User: An isoleucine, met by both helices of a minibinder, anchors a site on a Lactobacillaceae type I restriction modification DNA specificity domain-containing protein.

This is the target: MNVKVKDIAEINLETIGKNYVGQLNYLDTSSVTDNYFENYKTYLSFKDAPSRARRKANIGDTVISTVRPNQRHIGFINKQPNNAVYSTGFAVVSPKTRKVDPYYLYLFLSSDKVTEMLQQIGETSTSTYPSVKPSDIENLEIELPSKDVQEKISNELYLLDSKIKLNGQINDNLVA

This is the starting binder: MTEDEFIQAGKDLFNRELAEAQARGRAAKADGPSPRDIQALIELHQAIIHAVFEFWAEQDRRNQ

Predicted structure:
Amino acid sequence: MNVKVKDIAEINLETIGKNYVGQLNYLDTSSVTDNYFENYKTYLSFKDAPSRARRKANIGDTVISTVRPNQRHIGFINKQPNNAVYSTGFAVVSPKTRKVDPYYLYLFLSSDKVTEMLQQIGETSTSTYPSVKPSDIENLEIELPSKDVQEKISNELYLLDSKIKLNGQINDNLVA
Amino acid sequence: MTEDEFIQAGKDLFNRELAEAQARGRAAKADGPSPRDIQALIELHQAIIHAVFEFWAEQDRRNQ
């Protein structure tokens, strides 16, 4: 059944402000590509962090850059450091988990079809480079099969993604 | 080709490439696949995702 993303997800639910206390582990949009996350950067306080360090995400959320969609700065939050904070350049897409499998939504948003559609929308923007608004993501139409089918597809493809992260984490641990 | 066979073919290709990347890492006395091999696996995973969604789109077109 075709539904819109806004019917099964909410965008940019949580932010932090100047009352935030403690460290931040910040991720900029360029630090994730096709679900491969580079290291978060630690800031000792809200005051020391970049002005863009404002968006919170939960496990199961997708983070997707709103600029230059064809560069595929998109990732699925299946783990994150304590005090993780994301750039305002991201849209944080939080699935309504009773309606859609979280990883299935990530797969849809990261698909070539959606990437091309968002790039096309962004090229009509008046900004210096292609950019989209949260409403452009909300209005995407998704073919939503039964939850059982969603979970079958997600489980098969999630295992492959997990293998990539495990093998890359071993290398990253040596560097970090 | 059935849906299950299609997905299994993608998984088999991925697992072969992963095994080769791990073997190259061992031959180089590294603790895992190289960054270049990790990038190639990321790209292969994306190609598999694309193919799965193309397969679903073709099935939908045939049901019209």

What does Lys11Val do? In the binder's first helix, Lys11 lies against target Glu156 and Leu160 and forms a salt bridge with the glutamate.

Advisor: All structures and outcomes here are predictions, with no measurements behind them. Lys11Val ranks higher and becomes the working design. Valine keeps Leu160 and gives up Glu156, suggesting that a compact nonpolar group suits this spot better than the charge pair.

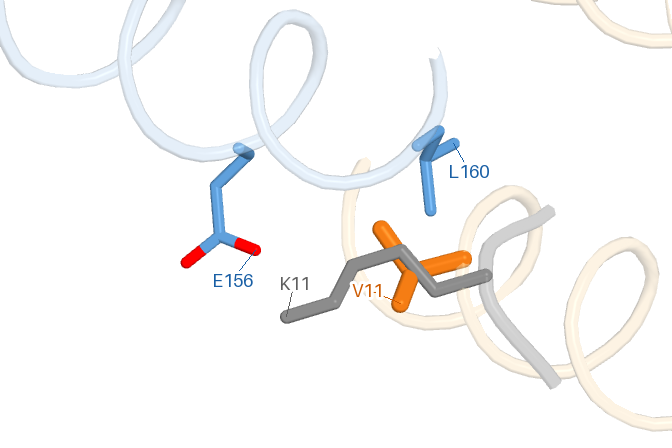
Lys11Val beside target Glu156 and Leu160, with the old side chain gray, the new one orange and target residues blue. Here and below, any dashes link polar atoms that lie close in one sampled model; only those that persist from model to model count as bonds in the text.

User: What about His45Ser with Phe53Met, in the second helix? His45 hydrogen-bonds to the target's Leu157 backbone and touches Leu160, Asp161 and Ile164; Phe53 meets Tyr104, Leu107 and Phe108.

Advisor: The pair ranks far lower and is dropped. The binder cannot be placed reliably, so its new contacts are unknown. Removing both rings probably strips away central packing, though neither swap is tested alone.

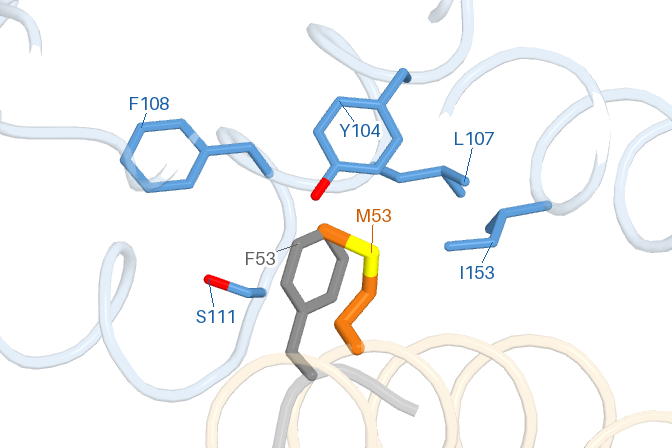
Phe53Met with target Tyr104, Leu107 and Phe108.

User: And Phe14Trp with Leu18Thr? Both first-helix residues touch target Lys163, and Phe14 also meets Leu160 and Ile164.

Advisor: This step is predicted to weaken binding greatly. The binder shifts: Trp14 retains only Ile164, Thr18 has no lasting contact, and binder Val11, Asn15 and Gln22 lose their partners. New hydrogen bonds to target Asp161 and Ser110 apparently cannot compensate. Tryptophan may be too bulky, but threonine could share the blame.

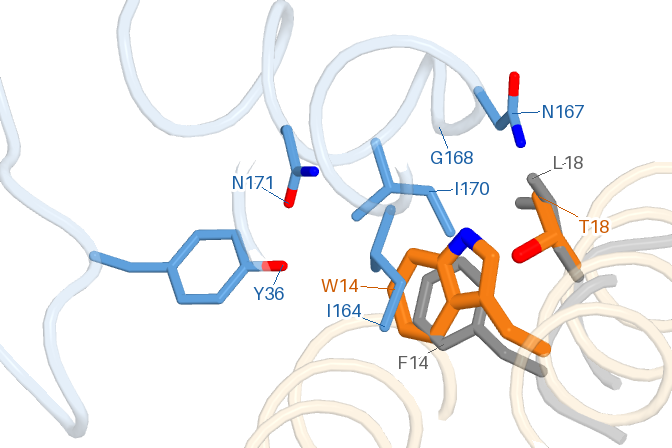
Phe14Trp and Leu18Thr near target Ile164 and Asn167, with the old binder overlaid on the new pose.

User: How do Lys29Gly and Ile49Thr fare? Loop residue Lys29 has no stable target partner, while Ile49, in the second helix, rests on target Leu107.

Advisor: They rank far higher, and both join the working design. Gly29 stays unengaged, and Thr49 touches Leu157 as well as Leu107. Binder His45 gains a hydrogen bond to target Tyr103, and Gln46 switches its bond from target Arg72 to Asp34. The smaller threonine may seat the helix better, or glycine may relax the loop.

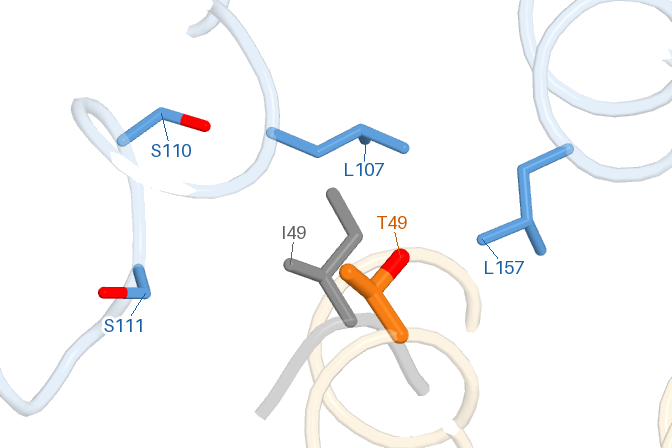
Ile49Thr with target Leu107 and Leu157.

User: What of Asp31Lys with Gly32His in the loop? Asp31 grazes target Ile170 and Leu174, and Gly32 grazes Asn171.

Advisor: The ranking hardly moves, so neither is kept. His32 reaches target Gln169, Lys31 holds nothing steadily, and binder Leu18 picks up Asn167. These peripheral contacts seem to matter little.

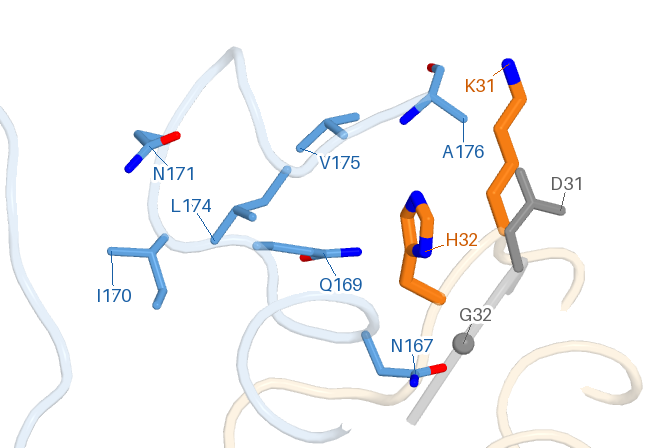
Asp31Lys and Gly32His near target Gln169, Ile170, Asn171 and Leu174.

User: Suppose Asp31Trp comes with Ile38Phe? Asp31 has those same faint contacts, and Ile38, in the second helix, sits against target Asn167 and Gly168.

Advisor: That gives a poorer predicted binder. Trp31 lies on Leu174 and Phe38 adds Tyr36 and Ile164, but binder Leu41 loses Ile164. The phenyl ring may displace a useful neighbor, although its effect cannot be separated from the tryptophan's.

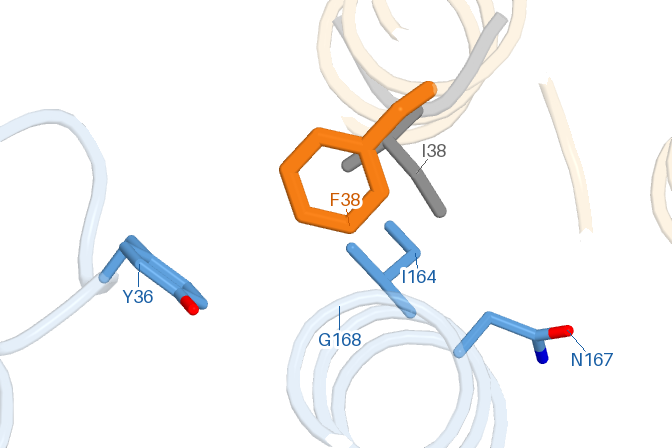
Ile38Phe with target Tyr36, Ile164, Asn167 and Gly168.

User: Gln46, in the second helix, hydrogen-bonds to target Asp34. What does Gln46Arg do?

Advisor: It ranks about level and is not adopted. Arginine forms salt bridges with Asp34 and Asp112 but also presses against target Arg72, whose positive charge may cancel the benefit.

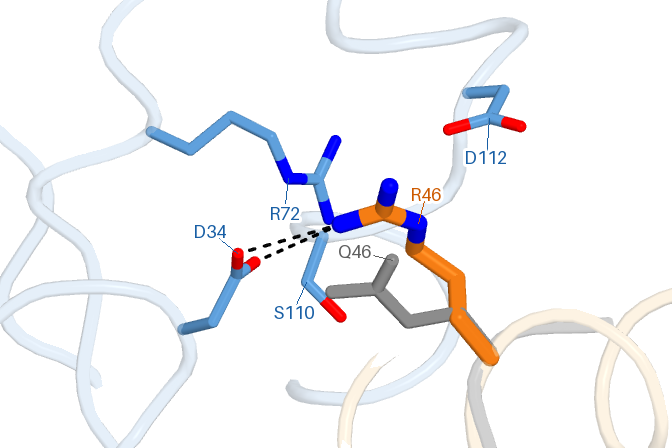
Gln46Arg with target Asp34, Arg72 and Asp112.

User: And Gly32His alone, where the loop glycine just brushes target Asn171?

Advisor: Predicted binding is essentially unchanged, and glycine stays. Histidine touches Ile170 and hydrogen-bonds to Asn171, perhaps merely replacing a bond to water.

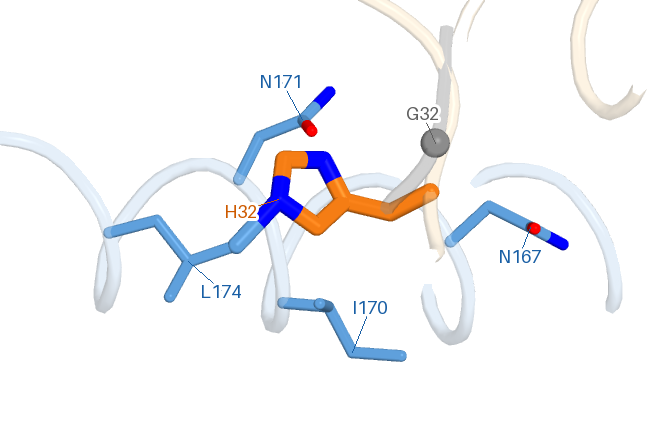
Gly32His beside target Ile170 and Asn171.

User: Loop residue Ser34 also skims target Asn171. What happens with Ser34Lys?

Advisor: The calculation has no real preference, so serine remains. Lysine likewise only skims Asn171, which may explain the tie, despite added contacts from the first helix to target Lys152 and Glu156.

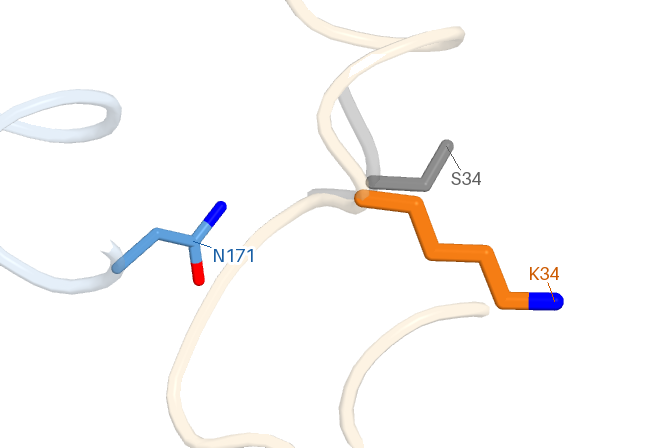
Ser34Lys beside target Asn171.

User: How about Leu18Tyr, where the leucine leans on target Lys163?

Advisor: It is disfavored by the calculation. Tyrosine keeps Lys163 and hydrogen-bonds to Asn167, and binder Ile7 gains Lys152. However, binder Phe14 loses Lys163 and Ile38 loses Gly168, so the larger ring may disturb nearby packing.

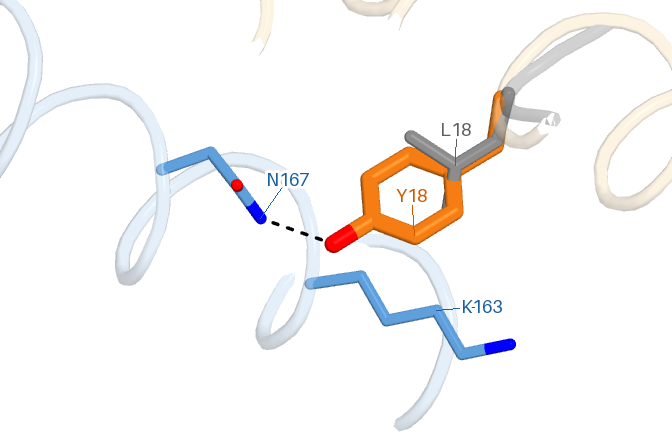
Leu18Tyr with target Lys163 and Asn167.

User: Ile42, in the second helix, contacts target Asp34 and Ile164. What about Ile42Arg?

Advisor: It ranks much the same and is set aside. Arginine trades those partners for Tyr36, while binder Val11 gains Glu156, possibly an even exchange.

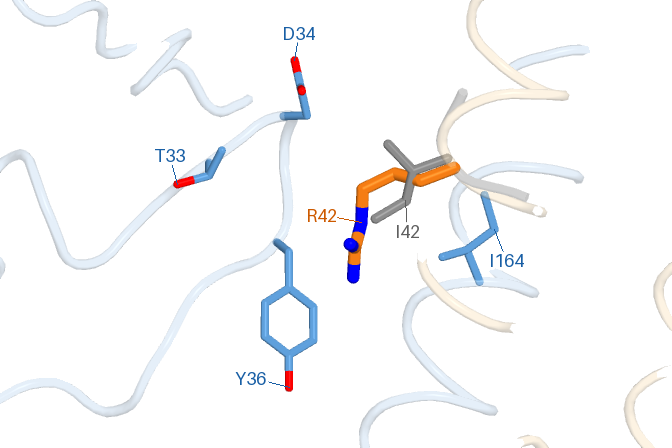
Ile42Arg with target Asp34, Tyr36 and Ile164.

User: What does Glu3Leu do? Early in the first helix, Glu3 only glances off target Val149 and Ile153.

Advisor: This variant is predicted to bind more tightly and becomes the working design. Leu3 settles against target Lys152, and binder Leu18 gains Asn167. Leucine plausibly suits the hydrocarbon stem of the lysine, and it also tends to stabilize helices.

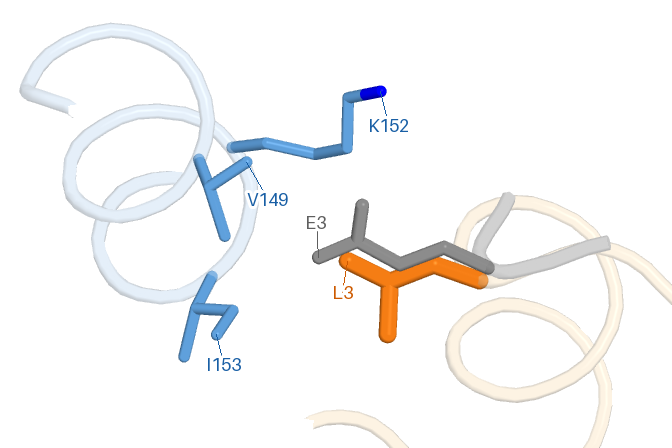
Glu3Leu with target Val149, Lys152 and Ile153.

User: And Ile38Leu with Gln46Arg? Ile38 now touches target Tyr36, Asn167 and Gly168; Gln46 still bonds to Asp34.

Advisor: There is no clear change, and neither carries forward. Leu38 loses Tyr36, binder Leu18 loses Asn167, and Arg46 again bridges Asp34 and Asp112 beside Arg72. Small gains and losses may balance.

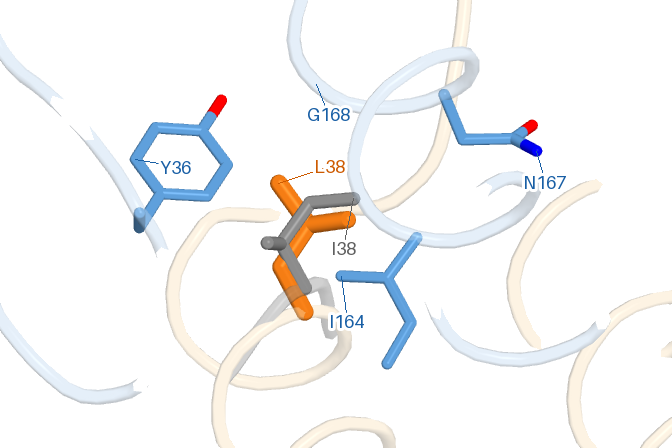
Ile38Leu with target Tyr36, Asn167 and Gly168.

User: Late in the second helix, Trp56 covers target Glu143, Pro145 and Val149. How does Trp56Tyr compare?

Advisor: The two rank about equally, so tryptophan stays. Tyrosine retains Pro145 and Val149, suggesting that a smaller ring suffices. Elsewhere, binder Asp31 gains Leu174 and Leu18 loses Asn167.

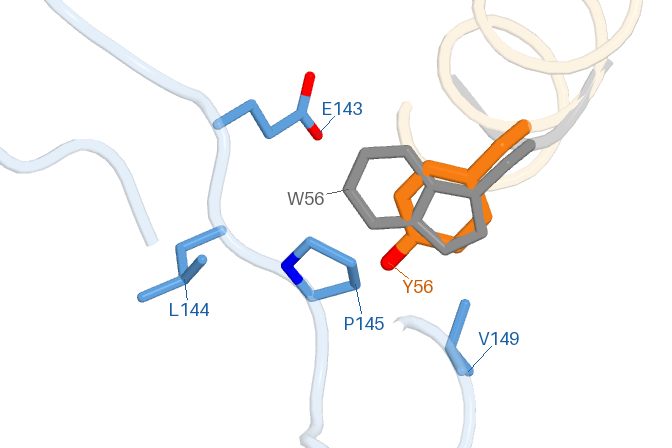
Trp56Tyr with target Glu143, Pro145 and Val149.

User: What about Gly32Arg, now that the glycine has no persistent target contact?

Advisor: It makes little difference and is left out. Arginine only brushes target Leu166, Asn167 and Gln169, probably too lightly to count.

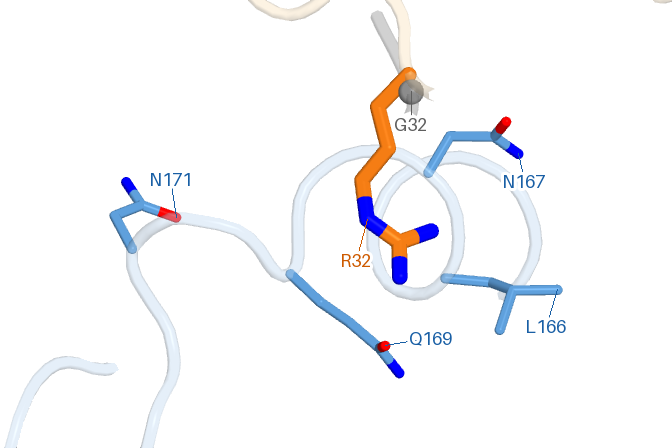
Gly32Arg near target Leu166, Asn167 and Gln169.

User: And Trp56Arg, replacing the ring over target Glu143, Pro145 and Val149?

Advisor: Predicted affinity holds about steady, and the working design stands. Arginine keeps those contacts and adds a salt bridge to Glu143, which may offset the lost aromatic surface.

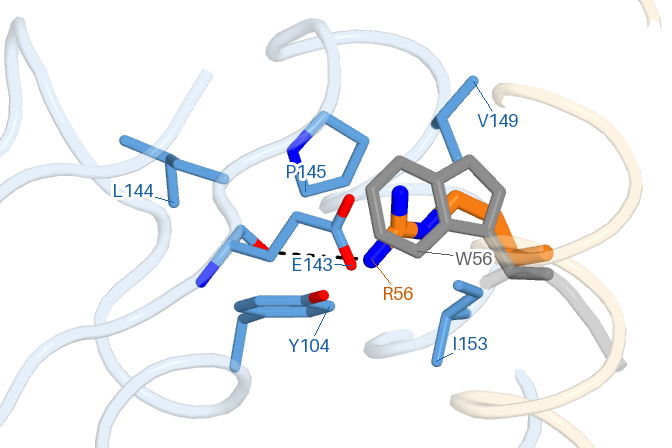
Trp56Arg with target Glu143, Pro145 and Val149.

User: With Leu3 in place, how does Gln46Arg alone compare with glutamine's hydrogen bond to target Asp34?

Advisor: It is again roughly a tie, so glutamine remains. The salt bridges to Asp34 and Asp112 return, as does the likely repulsion from Arg72.

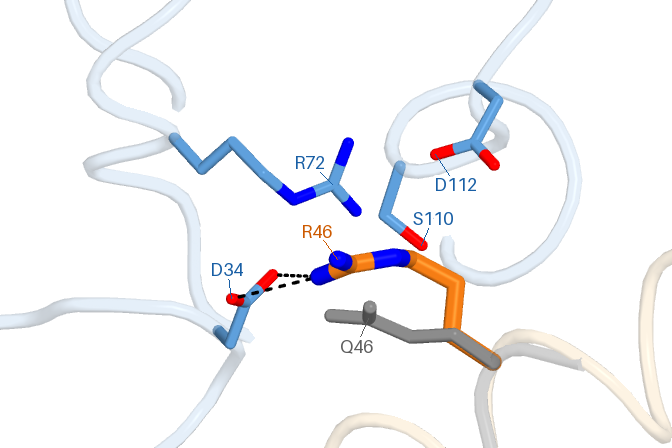
Gln46Arg among target Asp34, Arg72 and Asp112.

User: What about Gln64Asn, at the binder's C-terminus, where glutamine has no regular target partner?

Advisor: The ranking is practically unchanged, and the swap is not kept. Asparagine is equally unengaged, so shortening the side chain presumably alters little.

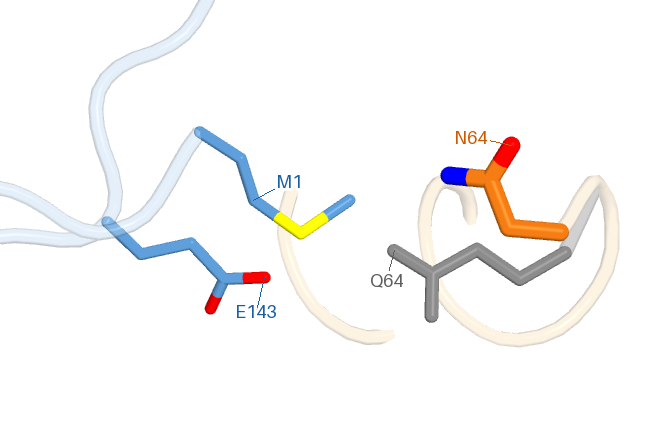
Gln64Asn with target Met1 and Glu143.

User: Which design comes out best, and what does this target want?

Advisor: The best carries Glu3Leu, Lys11Val, Lys29Gly and Ile49Thr. It ranks far higher than the start, with a confidently predicted interface.

Its sequence is: MTLDEFIQAGVDLFNRELAEAQARGRAAGADGPSPRDIQALIELHQAITHAVFEFWAEQDRRNQ

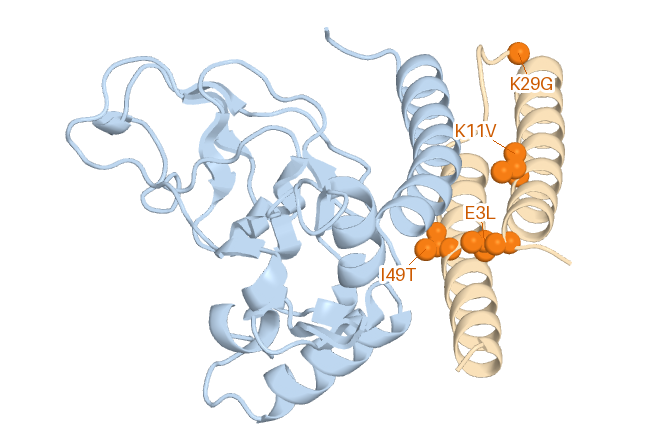
The whole final complex, with the target pale blue, the binder pale orange and side chains that differ from the start as orange spheres.

The predictions favor nonpolar side chains of moderate size along the target's helical face: binder Leu3 on Lys152, Val11 on Leu160 and Leu18 on Lys163, with Ile38, Leu41 and Ile42 around target Ile164 to Gly168. They also favor a small Thr49 against Leu107 and Leu157 together with Gly29, a gain that belongs to the pair.

The core appears to rest on binder rings: Phe14 and His45 over target Leu160 and Ile164, and Phe53 against Tyr104, Leu107 and Phe108. The evidence for keeping them comes from their contacts and from paired swaps. Binder Asp4, Asn15 and Gln22 add polar links, though none is varied.

Position 56 accepts an aromatic ring or arginine, and positions 42 and 46 tolerate arginine without gain. The swaps at 32, 34 and 64 offer little. The predictions argue against stripping out the core rings or adding aromatic bulk at 18, and possibly at 14 and 38, where a larger side chain can come at the cost of its neighbors' packing.